Researcher: A loop tyrosine sits beside a stretch of strands on our target, an endoglucanase from Acetivibrio cellulolyticus. The binder is a nanobody, numbered sequentially.

Target: MQTGFNLSIDTVEGNPGSSVVVPVKLSGISKNGISTADFTVTYDATKLEYISGDAGSIVTNPGVNFGINKESDGKLKVLFLDYTMSTGYISTDGVFANLNFNIKSSAAIGSKAEVSISGTPTFGDSTLTPVVAKVTNGAVNLE

Starting binder: QVQLVESGGGLVQPGRSLRLSCAASGYTDKLYYAAWYRQAPGKQRELVASILLSDIIHYADSVKGRFTISRDNGKNTVYLQMNSLKPEDTAVYYCNVGVRGYWGQGTQVTVSS

Backbone model:
Amino acid sequence: MQTGFNLSIDTVEGNPGSSVVVPVKLSGISKNGISTADFTVTYDATKLEYISGDAGSIVTNPGVNFGINKESDGKLKVLFLDYTMSTGYISTDGVFANLNFNIKSSAAIGSKAEVSISGTPTFGDSTLTPVVAKVTNGAVNLE
Amino acid sequence: QVQLVESGGGLVQPGRSLRLSCAASGYTDKLYYAAWYRQAPGKQRELVASILLSDIIHYADSVKGRFTISRDNGKNTVYLQMNSLKPEDTAVYYCNVGVRGYWGQGTQVTVSS
């Protein structure tokens, strides 16, 4: 346990043919905060179409510090960097990003679309010290 | 092993231009993040310009309209075009790439008559 620092993707429910928001959350942030984040999200592109992603409420100065790029169907690069390198760190647990998807109308009811962290996420605190995250993956359960 | 080499600094008169380059060798990812910082003697290092992902670009107010950051992912190179240089732009300029804080050794820019 990295003393309780967690990167988690929620599991949510949704209907084929509708849209859904999948929150990505940080918890267990120490008093030194989070100044950098770099990770990749993969999602089941056979069931989900990515629309957009928004910075969550805990993200500081999101117009400058935060970005999500769709690298390909099923692959998103997520980045946060406090450009001040000191005082703009994230200090509060909560929603880091909201991922907006359409659920394809062809997706089977009763199945699930996984939304997962690919590889090892990279985080750093306000002292530029690496912070190891425990990862919990998420999904969209189709109902 | 990642190594950064800044180049393109020098001594120039006010109103002139310089183009800084930062070559990132050993870096195997795309340059998703790149920035230029500067530090004048006795001052803190400050952000000059940054580029995040494909098109999120930020400039310090003091350089907006005069400086342009760019990158060439095919060459793993970051650039800073500095136009209309002023004496207050005098500093050592540092390249920073990657979220893990890879830094170069810096290149001196001196703007004086």
């Amino acid at each position: 346990m990295q003393t309780g620092f967690n990167l988690s993707i929620d599991t949510v429910e949704g209907n084929p043919g509708s849209s859904v928001v999948v929150p990505v959350k940080l918890s267990g942030i120490s008093k030194n905060g989070i100044s950098t984040a770099d990770f990749t999200v993969t999602y089941d592109a056979t069931k989900l179409e990515y629309i957009s992603g928004d910075a969550g409420s805990i993200v500081t100065n999101p117009g400058v510090n935060f970005g999500i790029n769709k690298e390909s169907d099923g692959k998103l690069k997520v980045l946060f960097l406090d450009y001040t390198m000191s005082t703009g760190y994230i200090s509060t647990d909560g929603v880091f990003a909201n991922l907006n998807f359409n659920i394809k109308s062809s997706a089977a009811i009763g199945s699930k679309a996984e939304v997962s962290i690919s590889g090892t996420p990279t985080f750093g605190d306000s002292t530029l010290t690496p912070v190891v995250a425990k990862v919990t993956n998420g999904a969209v359960n189709l109902e | 092993q990642v190594q950064l080499v800044e180049s393109g600094g020098g001594l120039v008169q006010p109103g002139r231009s310089l183009r800084l380059s930062c070559a990132a060798s050993g870096y195997t990812d795309k340059l998703y993040y790149a920035a230029w910082y500067r530090q004048a003697p006795g001052k803190q290092r400050e952000l000059v310009a940054s580029i995040l992902l494909s098109d999120i670009i930020h400039y310090a107010d003091s350089v907006k309209g005069r400086f342009t950051i760019s990158r060439d992912n095919g060459k793993n190179t970051v650039y800073l075009q500095m136009n209309s240089l002023k004496p207050e732009d005098t500093a050592v300029y540092y390249c920073n790439v990657g979220v893990r804080g890879y830094w170069g050794q810096g290149t001196q820019v001196t703007v004086s008559s």

How do they meet?

Modeller: The binder's framework meets that tyrosine, Tyr83, while its CDR loops cover the strands. All structures and outcomes here are computed, and none has been checked by experiment. Each variant alters the parent, the best binder so far.

Researcher: In CDR1, Tyr32 hydrogen-bonds to target Glu71 and touches Lys77 and Leu79. In CDR2, Leu53 covers target Gly67, Ile68, Asn69 and Leu79. What about Tyr32→Glu with Leu53→Gln?

Modeller: That is predicted to destabilize the complex greatly, leaving no reliable pose. Glutamate may repel Glu71, and glutamine sacrifices nonpolar surface.

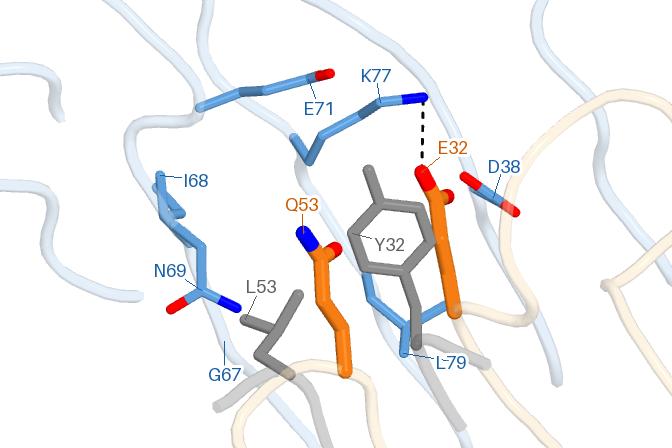
Tyr32→Glu and Leu53→Gln, old side chains gray and new orange, with target Asn69, Glu71 and Leu79 in blue. Dashes in these pictures mark polar contacts in a single prediction; a bond that most other predictions lack is treated as absent in the text.

Researcher: And Leu53→Gln with His58→Gln, whose CDR2 histidine touches target Val64?

Modeller: Again, strong destabilization is predicted, with the placement uncertain. Suspicion falls on the shared Gln53, though neither variant isolates it.

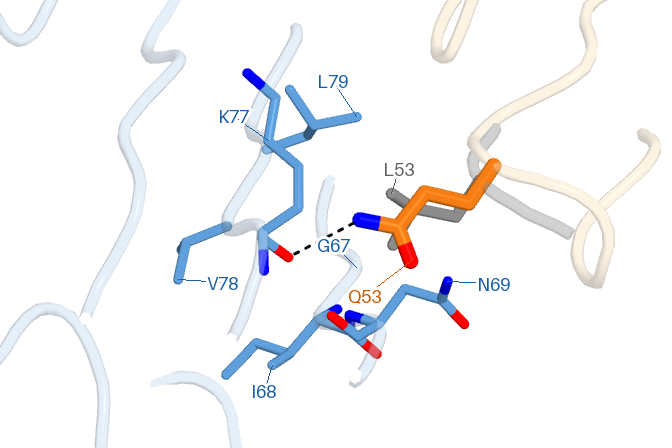
Leu53→Gln beside target Gly67, Asn69 and Leu79.

Researcher: Arg100 in CDR3 rests on target Thr122. What do His58→Lys and Arg100→Leu do?

Modeller: Predicted stability is about unchanged, so the parent stays. Lys58 meets target Tyr83, and Leu100 touches Thr122 and Pro130. Neither original side chain seems essential.

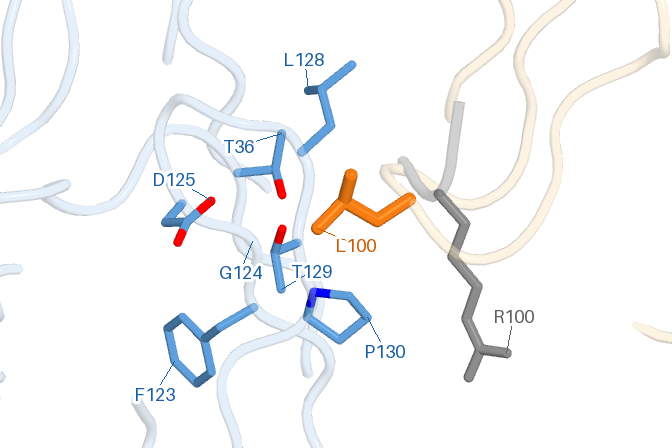
Arg100→Leu near target Leu128 and Pro130.

Researcher: In CDR1, Lys30 forms a salt bridge with target Glu71, and Tyr33 touches Leu81. Suppose we combine Lys30→Glu, Tyr32→Phe, Tyr33→Trp and Leu53→Arg?

Modeller: They are predicted to destabilize the complex severely. No dependable pose emerges, but removing both polar partners of Glu71 is a plausible cost.

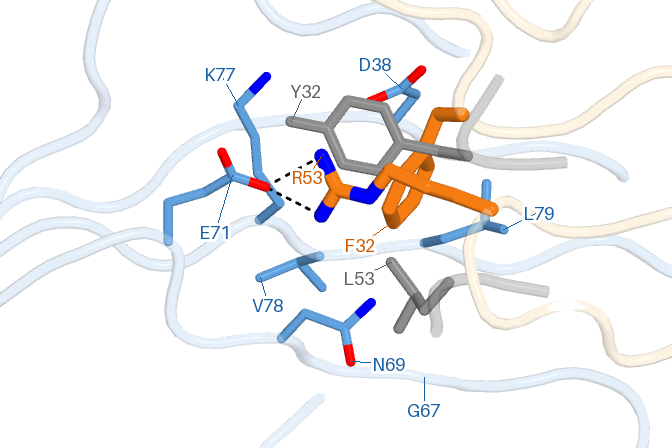
Tyr32→Phe and Leu53→Arg near target Glu71, Lys77 and Leu79.

Researcher: What about Tyr32→His and Leu53→Ile, both over target Leu79?

Modeller: The pair is predicted to destabilize the complex. The geometry is unresolved, though histidine's shorter reach or isoleucine's branching could fit the strands poorly.

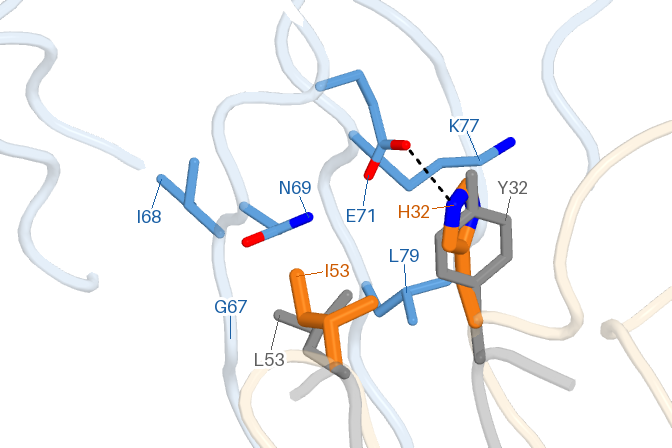
Tyr32→His and Leu53→Ile beside target Asn69, Glu71 and Leu79.

Researcher: Leu52 in CDR2 lies against target Phe66 and Leu79. How does Leu52→Ile fare with Tyr32→Phe?

Modeller: Destabilization is predicted, without a trustworthy pose. Phenylalanine lacks the hydroxyl for Glu71, and position 52 may be sensitive to shape.

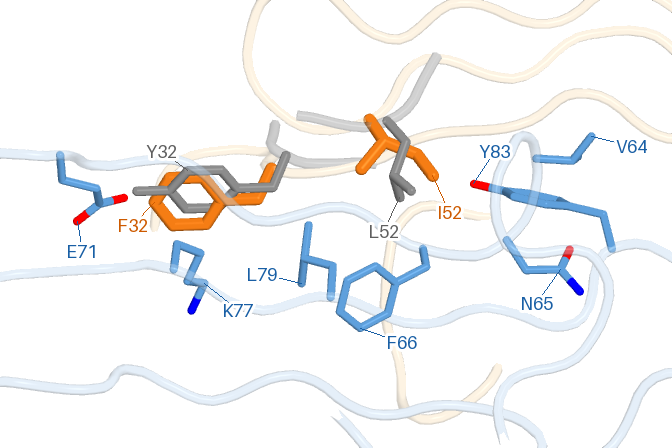
Leu52→Ile and Tyr32→Phe near target Phe66, Glu71 and Leu79.

Researcher: Ile56 in CDR2 only grazes the target around Val64. What of Lys30→Leu, Leu52→Trp, Leu53→Met and Ile56→Met?

Modeller: These are predicted to destabilize the complex. With placement unclear, I can only suspect the lost salt bridge or tryptophan's bulk.

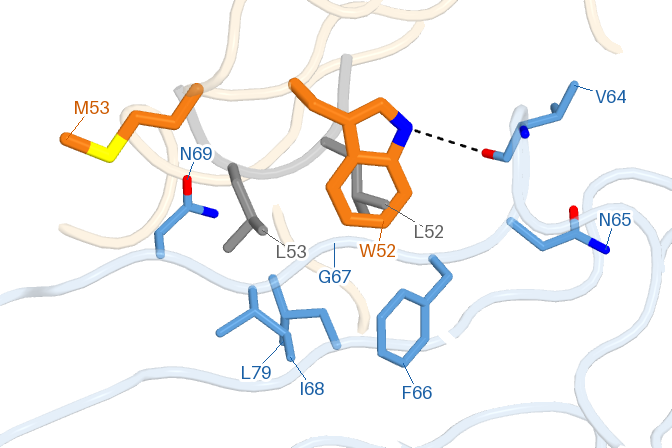
Leu52→Trp and Leu53→Met beside target Phe66, Gly67 and Leu79.

Researcher: Gly101 in CDR3 has no lasting contact. What if Gly101→Arg accompanies Tyr33→Gly, taking the ring off target Leu81?

Modeller: This is predicted to stabilize the complex greatly, and it becomes the parent. Arg101 hydrogen-bonds to target Thr127's backbone and touches Leu128. Gly33 makes little contact, but target Tyr83 gains packing from binder Ala35 and a hydrogen bond from binder Ile51's backbone. Tyr32 loses its bond to Glu71. Removing the ring may let the binder settle around Tyr83, although either change could be responsible.

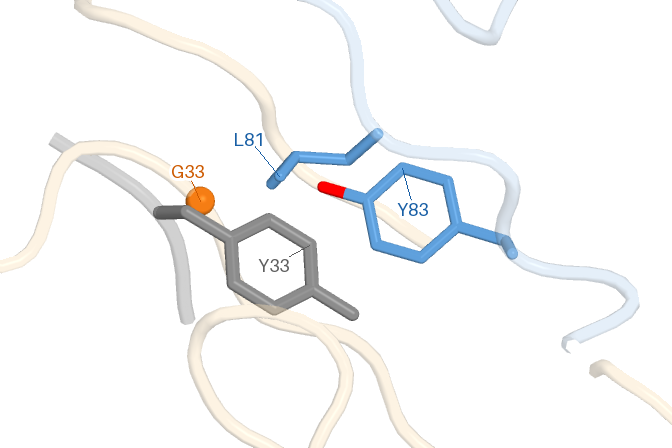
Tyr33→Gly beside target Leu81 and Tyr83.

Researcher: Arg100 now brushes target Met85 and Leu128, while Leu53 still covers the strands. And Leu53→Met with Arg100→Leu?

Modeller: The prediction is a destabilized complex. Met53 adds target Lys77, and Leu100 reaches Thr36, Asp82, Tyr83 and Leu128. However, binder Val99 leaves Tyr83 and Met85, and binder Asp29 approaches the like-charged target Asp38, perhaps outweighing those gains.

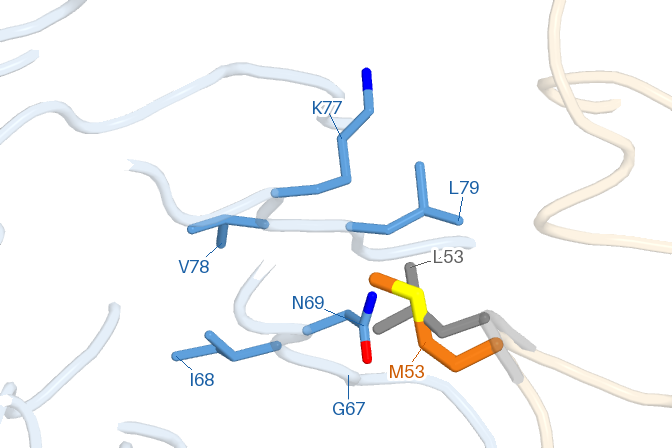
Leu53→Met near target Asn69, Lys77 and Leu79.

Researcher: How about Leu53→Met with Ile56→Thr, whose isoleucine now touches target Gly67?

Modeller: That is predicted to destabilize the complex sharply. Met53 adds target Lys77 and Val78, and Thr56 moves to Val64. These contacts don't explain so large a loss.

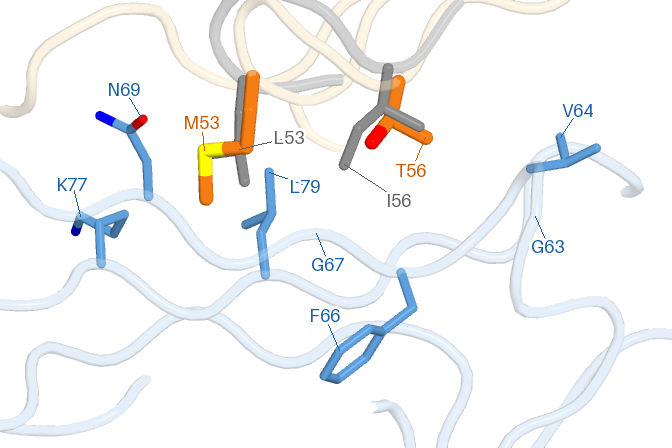
Leu53→Met and Ile56→Thr beside target Val64, Gly67 and Lys77.

Researcher: Leu52 now touches target Asn65, Phe66, Leu79 and Leu81. What follows from Gly33→Tyr, Leu52→Phe, Arg100→Leu and Arg101→Leu?

Modeller: A large predicted destabilization. The binder shifts, with Tyr33 and Leu100 on target Leu81, Phe52 off it, and Leu101 on Thr122. Hydrogen bonds to Tyr83 and Thr127 disappear, possibly because the added rings displace the binder and the arginine is gone.

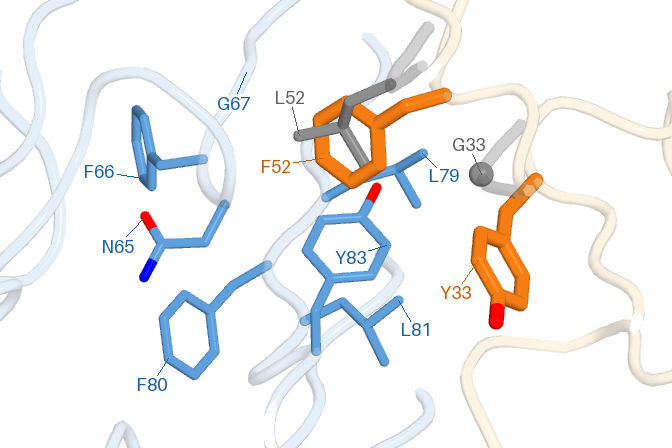
Leu52→Phe and Gly33→Tyr near target Phe66, Leu81 and Tyr83.

Researcher: Consider Lys30→Asp, Leu52→Phe, His58→Lys and Arg101→Ala, at positions contacting target Glu71, Phe66, Val64 and Thr127, respectively.

Modeller: Together they are predicted to destabilize the complex heavily, and no pose is convincing. Placing an acid near Glu71 may contribute.

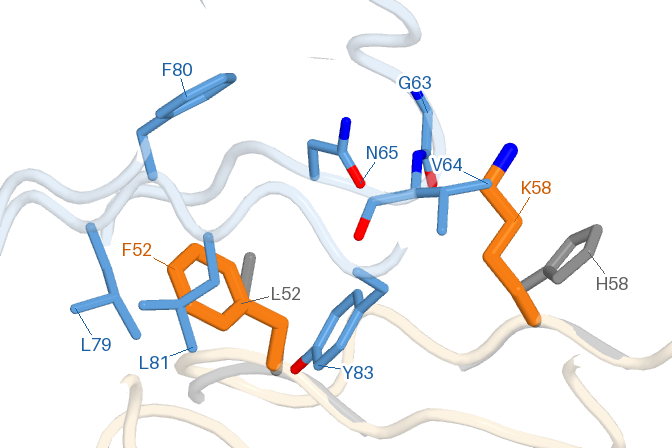
Leu52→Phe and His58→Lys, overlaid on the parent's pose, near target Val64, Leu79 and Tyr83.

Researcher: Gly33 merely skims target Leu79, Leu81 and Tyr83. What about Gly33→Asp with Leu53→Met?

Modeller: This variant is predicted to stabilize the complex and becomes the parent. Asp33 rests on Leu81, Met53 extends to target Lys77 and Val78, and Tyr32 regains Glu71, though Ile51 loses its hydrogen bond. Met53 also appeared in less stable variants, so the short side chain at 33, or the combination, may be what helps.

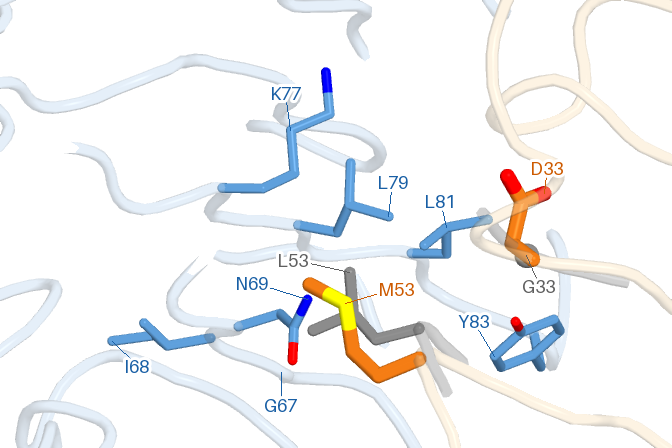
Gly33→Asp and Leu53→Met beside target Lys77, Leu79 and Leu81.

Researcher: And Tyr32→His with Leu52→Arg, replacing partners of target Glu71 and Phe66?

Modeller: Severe destabilization is predicted, with no settled pose. Arginine would bring charge into a largely nonpolar patch, which is probably costly.

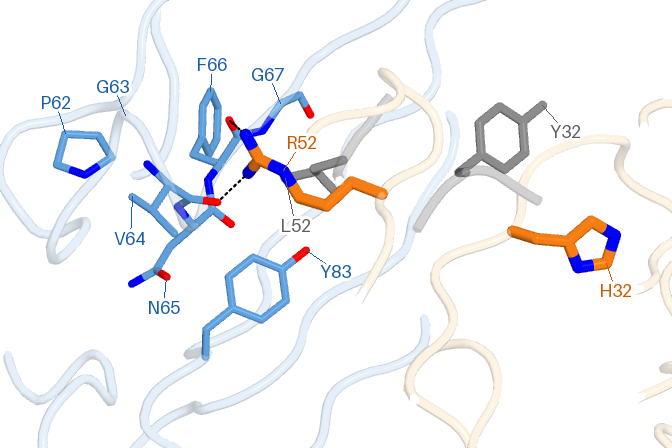
Leu52→Arg and Tyr32→His with target Val64, Asn65 and Phe66.

Researcher: What about Tyr32→Ile and His58→Ile, opposite target Glu71 and Val64?

Modeller: They are predicted to destabilize the complex greatly. The contacts are uncertain, but isoleucine's side chain cannot hydrogen-bond to Glu71.

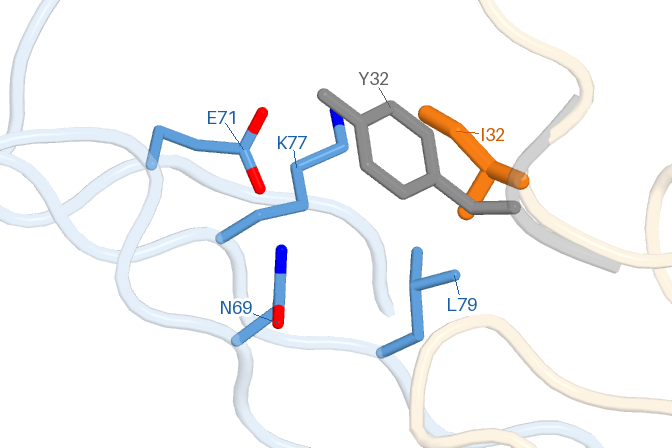
Tyr32→Ile, overlaid on the parent's pose, near target Glu71, Lys77 and Leu79.

Researcher: Take Tyr32→Leu and Leu52→Tyr, where both old residues touch target Leu79.

Modeller: That pair is predicted to destabilize the complex. The binder moves: Leu32 has no stable contact, Tyr52 keeps only target Leu81, and Lys30 loses its salt bridge. The ring at 52 may be too large, or Glu71 may need its polar partner.

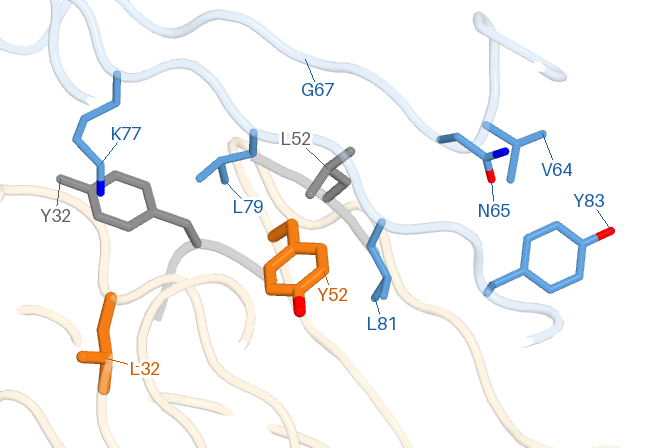
Leu52→Tyr and Tyr32→Leu near target Lys77, Leu79 and Leu81.

Researcher: In this parent, Arg100 touches target Thr36 and Leu128, while Arg101 has no persistent partner. What of Tyr32→Arg, Met53→Phe, Arg100→Leu and Arg101→Lys?

Modeller: The set is predicted to stabilize the complex, giving a new parent. Arg32 forms a salt bridge with target Glu71, despite nearby Lys77. Phe53 covers Gly67 through Asn69, Lys77 and Leu79. Leu100 adds Leu81, and Lys101 stays free. Charge pairing and nonpolar packing may both contribute.

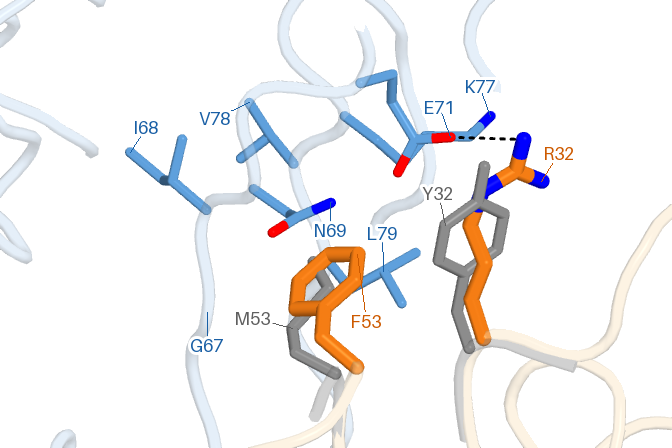
Met53→Phe and Tyr32→Arg beside target Gly67, Glu71 and Lys77.

Researcher: What happens with Arg32→Tyr at that salt bridge, plus Ile56→Arg, where isoleucine only brushes the target near Phe66?

Modeller: The complex is predicted to be destabilized, so the parent stays. Tyr32 hydrogen-bonds to Glu71 and Arg56 to Phe66's backbone, but binder Tyr37 and Leu100 lose packing against Tyr83 and Leu81, respectively. That suggests a preference for Arg32, without clearing Arg56.

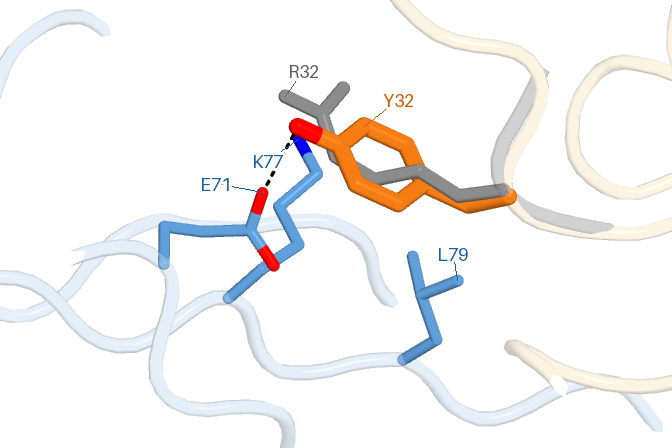
Arg32→Tyr near target Glu71, Lys77 and Leu79.

Researcher: Which design comes out best overall?

Modeller: The current parent, predicted to form a far more stable complex than the start, with a confidently modelled interface. It carries Tyr32→Arg, Tyr33→Asp, Leu53→Phe, Arg100→Leu and Gly101→Lys.

Final binder: QVQLVESGGGLVQPGRSLRLSCAASGYTDKLRDAAWYRQAPGKQRELVASILFSDIIHYADSVKGRFTISRDNGKNTVYLQMNSLKPEDTAVYYCNVGVLKYWGQGTQVTVSS

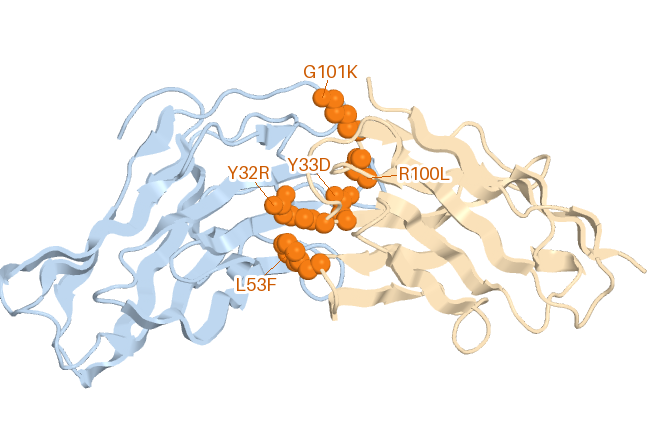
The final complex, target pale blue and binder pale orange, with side chains that differ from the start as orange spheres.

Researcher: So what does this target want from a binder?

Modeller: The predictions favor positive side chains at binder positions 30 and 32 facing target Glu71, and a small residue at 33 beside Leu81. They favor nonpolar cover for the strands: leucine at 52, phenylalanine at 53, and valine and leucine at 99 and 100. Binder Ala35, Tyr37, Leu47 and Ser50 surround target Tyr83.

Variants with acids facing Glu71, nonpolar residues at 32, glutamine or arginine at 53, or any replacement of Leu52 all lose predicted stability. Avoid those first, remembering that every change comes with others, so each preference is an inference.